# Shaping a minibinder against MoaE

This site on MoaE, a molybdenum cofactor biosynthesis protein from Alphaproteobacteria, posed a problem of mixed chemistry. Methionine, proline and tryptophan side chains lay among charged groups and loop backbone, so a binder had to cover nonpolar surface without stranding polar atoms away from water. All structures and binding outcomes here were computed, and none was measured.

Target sequence: MIITELKDEPFDPGAVLAPLNRLGGGGAASFVGLVRGDDGLVELLLEHHPDMTLPSMQRLVDEAVQRWSLLGAIVLHRHGPMEPGEAIVAVGTAAAHRHAALESCAFLIDRLKTEATFWKRERFADGRTRWVEPRPSDDEAARRWGAAIAPPGPTL

Starting 68-residue minibinder: NKKEKIKEKFEELKKEILAKIPDNPKKRETLEERMERWFEFFLELYEDFDEEAIIDILEFIGRGFSNF

A model of the two together, with the target as the first chain:
């Protein structure tokens, strides 16, 4: 079971685990990225390209499945405007053993943050907006998994 | 041929964006590195897109880089 979706409305991040639990593996892992509510942030906007962003995510998921021999993987990713506390991304992985499930989940989180092509704009309570520059720490996290190409505009 | 056209388009876009940066060699160098890294990523995917989509994608990316 391989599911990779872009969502234009709020989604249930718990949806990444229940289908994977039925695959009969020895382990499942998940991660949920949430919009932070610090520094007066009132909105996070993610822009994507419909012909590129989803294929980029699908490629990463396929790589994870092959590299860790996953039984299944589910990635749900929001785009558009979001408020603090909303789920940005949910990743679920299932494998025969816990190590593969945990590592592949971490791989997907790190690589999606740099390789899922999004432009990120923040809006604040005082009315300011800014486009968020990619951070070197996100590039470093993605690079630890091998020869990575780090796209602009990380999701978190 | 298609790959060469894409590279030419990217180099034109890169020149245009970098020319808009004020006298700040460090910022210009950092931005150029980010654009080149993105382009290497895109070269792994370009076969999946027709020429019209490639132009749209490159313009989307260029607009994003111009926001910085």

The binder faced the target with helices 2 and 3. Each step mutated the working design, meaning the best binder so far, and was compared with it.

## Step 1: E44→D and I57→L

Binder E44 in helix 2 formed a salt bridge with target R59, while I57 in helix 3 rested against target H49 and M52. The variant was predicted to bind worse and was dropped. It could not be placed reliably, so the cause was uncertain: aspartate may have been too short, or leucine's branching a poorer fit.

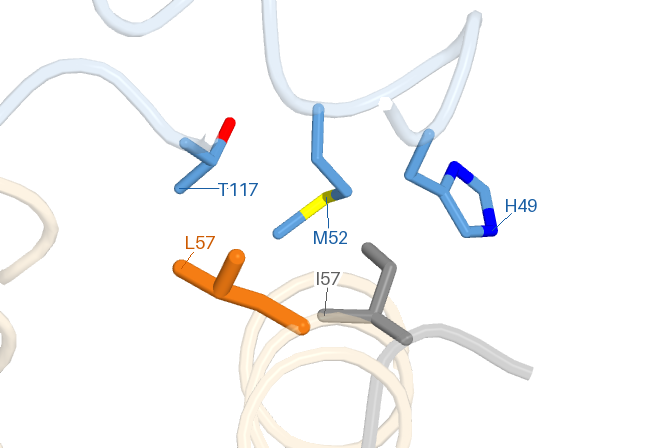
I57→L near target H49, M52 and T117, with the old side chain gray, the new one orange and target residues blue. These views use one predicted model apiece and draw its polar contacts as dashes; only those that persist from model to model count as bonds in the text.

## Step 2: F60→S and N67→I

In helix 3, F60 contacted target H48, H49 and W119 and made a backbone hydrogen bond to W119; binder N67 touched target W131. Following these mutations, the complex showed greatly impaired predicted binding. No dependable pose emerged. Losing the large ring was a plausible cause, though N67→I may have contributed.

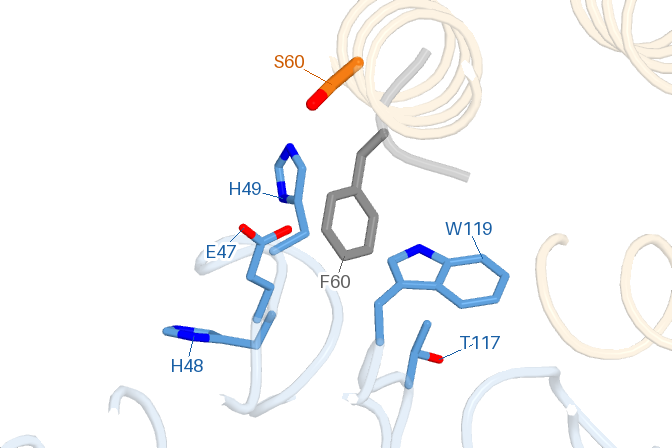
F60→S, laid onto the earlier design's pose, near target H48, H49 and W119.

## Step 3: E40→A and I61→T

E40 in helix 2 lay against target I149, and I61 in helix 3 against target W119. Carrying both mutations, the binder was predicted to be weaker than the working design. Its placement was uncertain, but a smaller, polar threonine might have covered the tryptophan less well.

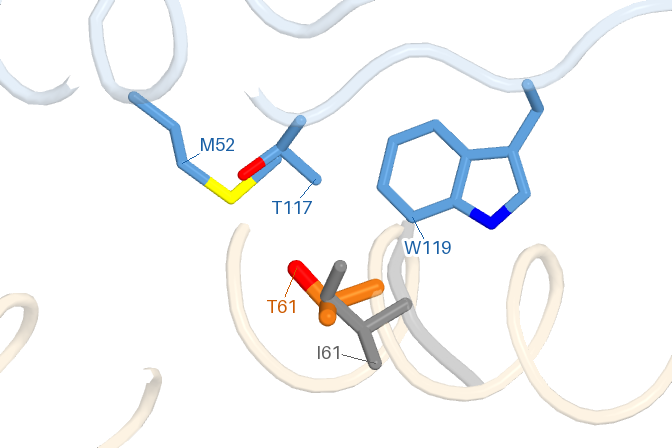
I61→T beside target M52, T117 and W119.

## Step 4: F41→M and A53→R

F41 in helix 2 touched target S56 and E115, whereas A53 in helix 3 had no consistent partner. The variant was predicted to bind about the same and was not kept. In a shifted pose, binder M41 met target I149, A150 and P151, and binder R53 paired with target D51. The new salt bridge may merely have offset packing lost elsewhere.

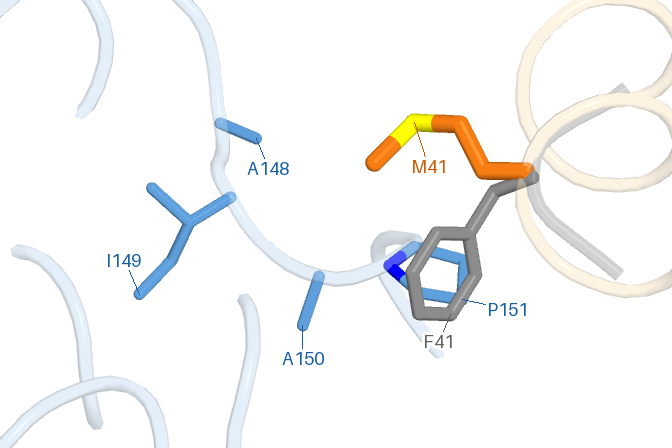
F41→M, with the old binder laid onto the new pose, near target I149, A150 and P151.

## Step 5: F42→L and A53→Q

F42 in helix 2 leaned on target M52, and binder A53 was still unengaged. After these mutations, computed binding improved greatly, and the variant became the working design.

Binder L42 only grazed target M52, while binder Q53 hydrogen-bonded to target D51. Farther along, binder T30 reached target P134 and P136, and binder L31 also met P134. Glutamine's amide suits a carboxylate, and the smaller leucine may have let helix 2 settle differently, but neither mutation was tested alone.

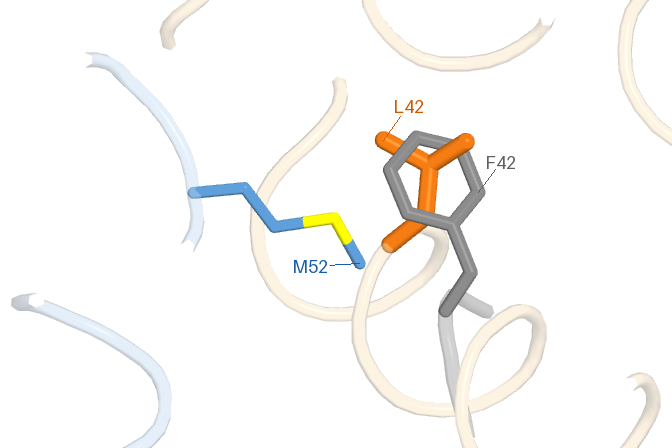
F42→L beside target M52.

## Step 6: R37→V and G64→P

R37 in helix 2 formed a salt bridge with target E115 but sat near the like charge of target R143. G64 in helix 3 brushed target W119. With both mutations, the binder was expected to perform much like the working design, which stayed in place. Binder V37 still touched target E115, and binder P64 met target W119 and W131. Added packing and less repulsion perhaps balanced the lost salt bridge.

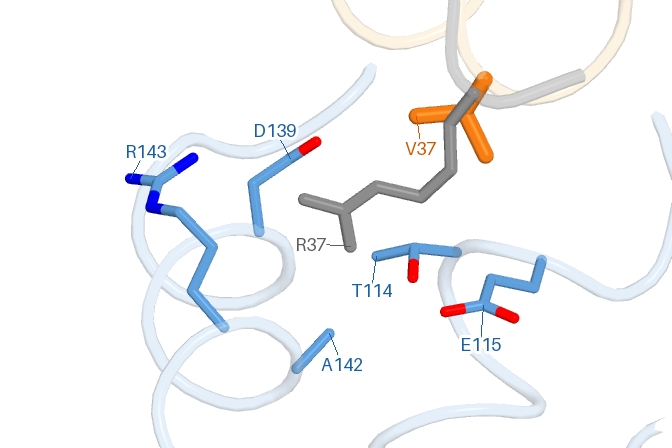
R37→V near target E115, D139 and R143.

## Step 7: R34→Q and F39→L

In helix 2, R34 lay against target T114 and P134 and paired with target D139, while binder F39 had no regular target contact. This variant was predicted to bind far worse. The pose moved, binder Q34 only skimmed target P152, and binder T30 left its proline partners. The arginine may have anchored the helix, or F39 may have supported the binder's own fold.

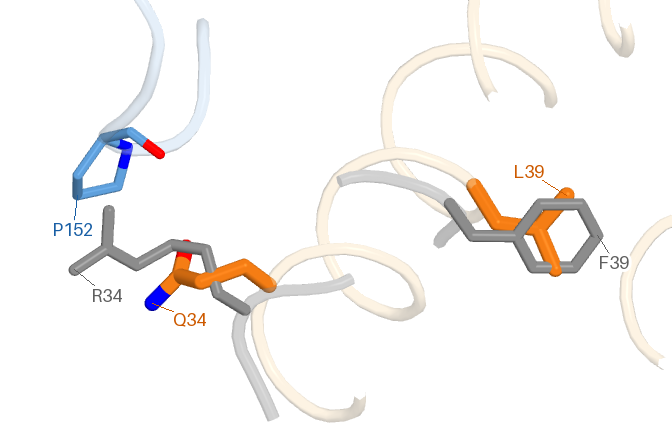
R34→Q and F39→L, with the old binder laid onto the new pose and target P152 drawn.

## Step 8: F39→Y and D56→L

Binder F39 lacked a steady target partner, while D56 in helix 3 hydrogen-bonded to target H49. Following the mutations, modelled binding was severely impaired, with no trustworthy pose. Leucine's side chain could not make that hydrogen bond, although disturbing position 39 again offered another explanation.

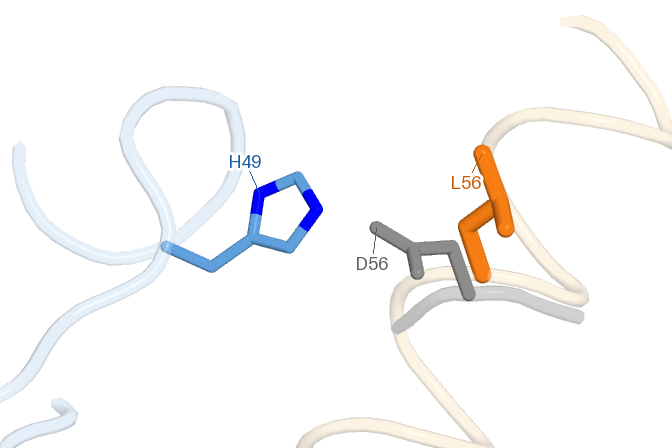
D56→L beside target H49.

## Step 9: R34→K and E40→L

Binder R34 held its salt bridge to target D139, and binder E40 by now had no stable contact. Carrying these mutations, the binder was computed to be weaker. Its K34 touched target W119 and P134 without that bridge, its R37 switched from target E115 to D139, and its L40 stayed unengaged. This suggested that positive charge alone could not replace arginine's reach and geometry, though E40→L may also have mattered.

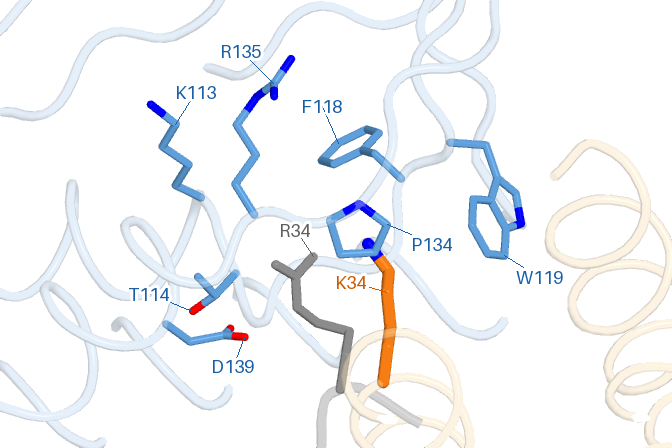
R34→K near target T114, W119, P134 and D139.

## Step 10: E33→L and F68→Y

E33 in helix 2 paired with target R143 while lying near the negative target D139. The binder's terminal F68 nestled among target W119, W131, V132, E133 and P134. The prediction for this variant was worse binding. Binder Y68 kept those contacts and added a hydrogen bond to the target V132 backbone, but binder L33 scarcely reached target R143. The lost salt bridge, or the cost of desolvating a hydroxyl, may have outweighed the new bond.

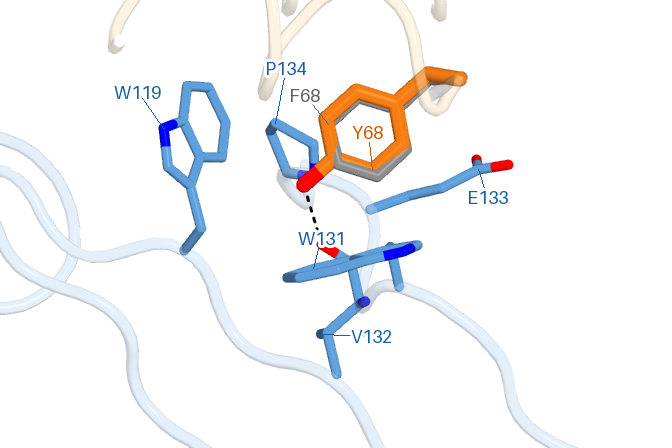
F68→Y among target W119, W131, V132 and P134.

## Step 11: F41→I and L45→I

In helix 2, F41 now contacted target M52, P55, S56 and R59, while binder L45 just brushed P55. With these mutations, the complex showed improved predicted binding, and both were carried forward.

Binder I41 touched target M52, S56, R59 and E115, and binder I45 settled against target M52 and P55. The compact, branched side chains probably fitted this target helix better as a pair, although their separate contributions were unknown.

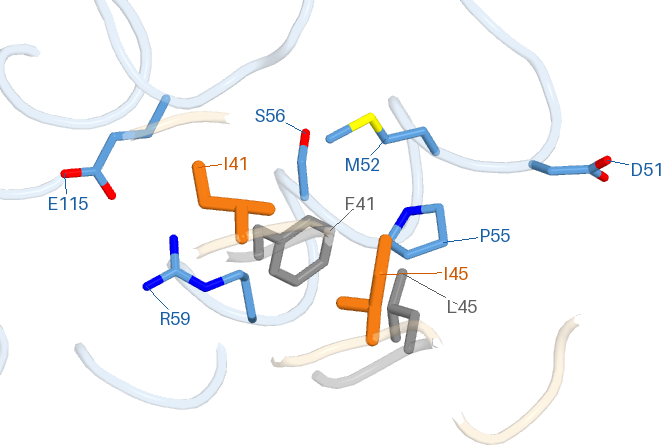
F41→I and L45→I near target M52, P55, S56, R59 and E115.

## Step 12: W38→R and G64→K

W38 in helix 2 hydrogen-bonded to the target T114 backbone and lay against target T117 and W119; binder G64 hardly touched W119. Carrying both mutations, the binder was predicted to be much weaker. Its R38 and K64 formed salt bridges with target E133 and E47, respectively, but the pose shifted. Binder K27 lost its bridge to target E133, and binder T30 left the target prolines. The new charge pairs apparently could not repay the disruption.

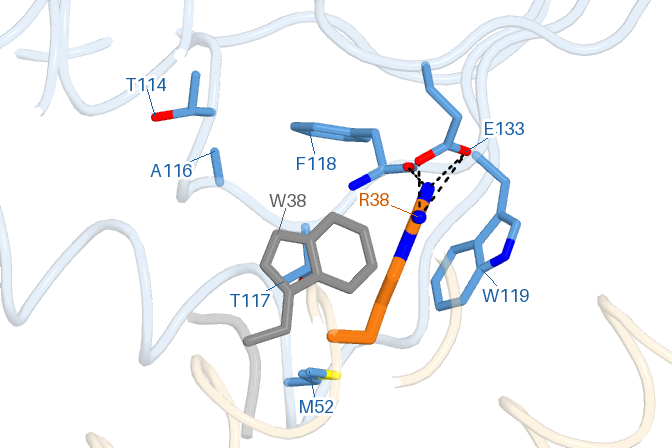
W38→R near target T114, F118, W119 and E133.

## Step 13: W38→L and F68→L

Both binder rings touched target W119, with W38 also bonding to target T114 and F68 reaching target W131 through P134. The variant was computed to bind far worse. Binder L38 met target M52 instead, while binder L68 kept target W131, E133 and P134. Neither leucine reached W119, suggesting that hydrophobicity without the rings' size and flatness was insufficient.

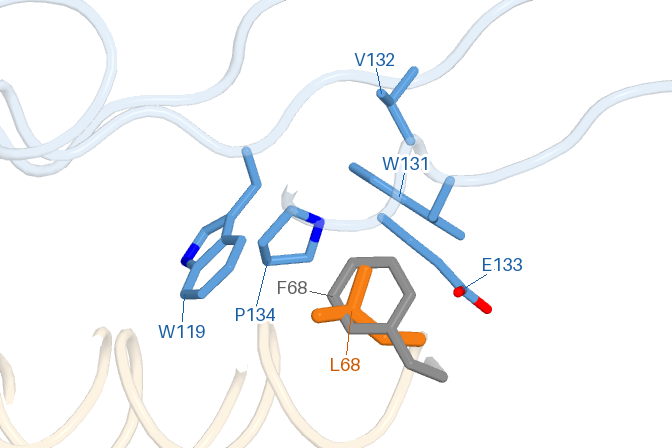
F68→L among target W119, W131, E133 and P134.

## Step 14: R37→K and W38→R

Binder R37 paired with target E115, close to the positive target R59 and R111, and binder W38 spanned target T114, T117 and W119. Following these mutations, predicted binding was impaired. Binder K37 touched E115 without a salt bridge. Binder R38 preserved the packing but bonded to the backbone of target F118 in place of T114. Either the lost bridge or an imperfect imitation of tryptophan could have been responsible.

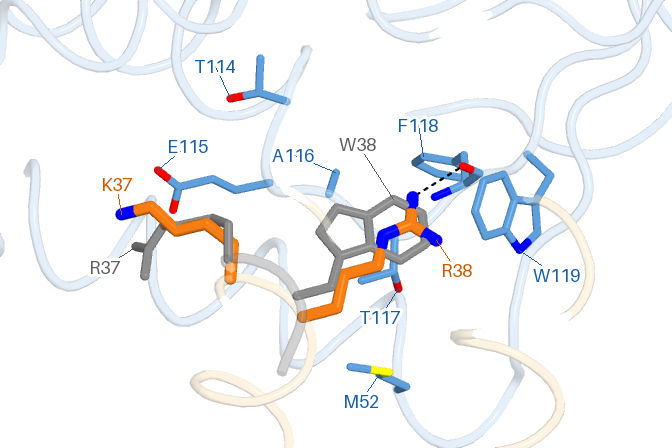
W38→R and R37→K near target T114, E115, F118 and W119.

## Step 15: T30→M and G64→K

T30 in helix 2 rested on target P134 and P136, and binder G64 sat at the edge of target W119. With this pair, the binder was expected to be far weaker than the working design. Its M30 added target R135 and its K64 paired with target E47, yet its F60 lost target T117 and the backbone hydrogen bond to W119. Since a variant with proline at 64 had been tolerated, lysine's length or charge was a likelier problem than simply losing glycine, though methionine could have shared the blame.

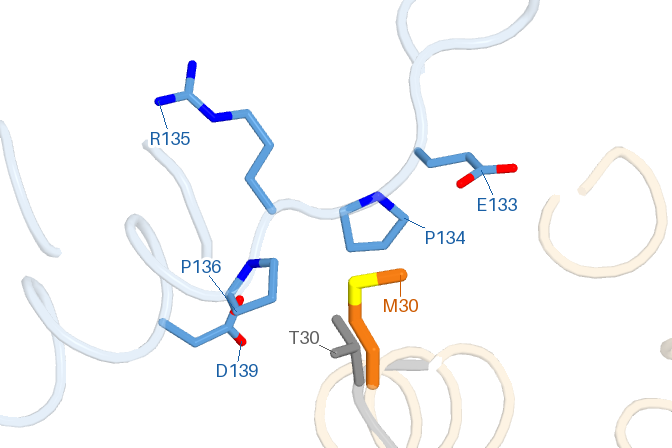
T30→M beside target P134, R135 and P136.

## Step 16: Q53→H and F60→I

In helix 3, Q53 lay against target D51, and F60 spanned target H48, H49, T117 and W119. The variant was predicted to bind far worse. Binder H53 hardly reached D51, and binder I60 retained only H49, losing the backbone hydrogen bond. As in step 2, the result pointed to a need for the ring without isolating it.

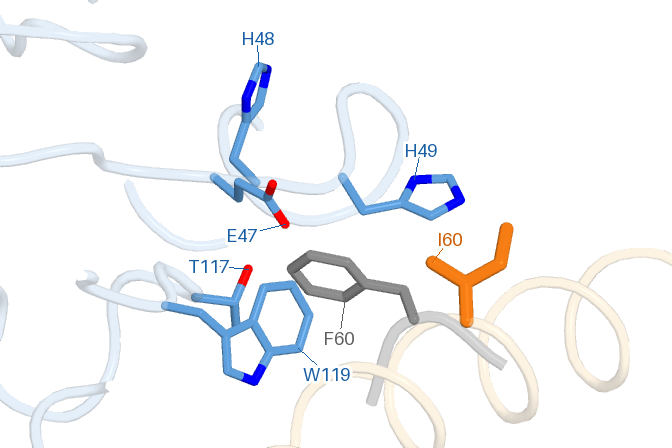
F60→I near target H48, H49, T117 and W119.

## The resulting design

The best design came from step 11 and carried F41→I, F42→L, L45→I and A53→Q. It was predicted to bind far better than the start, with a confidently modelled interface.

Final sequence: NKKEKIKEKFEELKKEILAKIPDNPKKRETLEERMERWFEILLEIYEDFDEEQIIDILEFIGRGFSNF

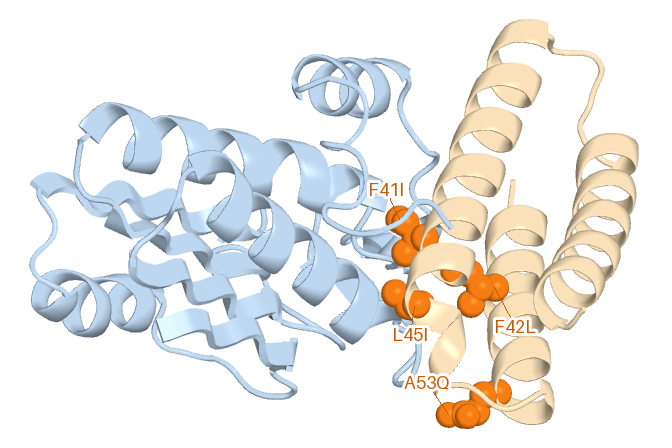
The whole final complex, with the target pale blue, the binder pale orange and side chains that differ from the start as orange spheres.

## What this target wanted from a binder

The predictions favored aliphatic side chains around target M52 and P55: isoleucines at binder positions 41, 45, 57 and 61, with leucine at 42. Around target W119 and W131, they favored the aromatic binder residues W38, F60 and F68. Every variant that removed one of those rings fared worse.

At the polar margins, the favored binder placed Q53 against target D51 and D56 against target H49. Binder K27, E33, R34, R37 and E44 formed salt bridges with target E133, R143, D139, E115 and R59, respectively, although the bridge from R37 appeared replaceable.

The predictions argued against shortening binder R34 or putting lysine at position 64, and suggested caution at binder F39 despite its lack of steady target contact. They did not favor new salt bridges gained at the expense of established packing or backbone hydrogen bonds. Because mutations always came in pairs, each preference at a single position remained an inference.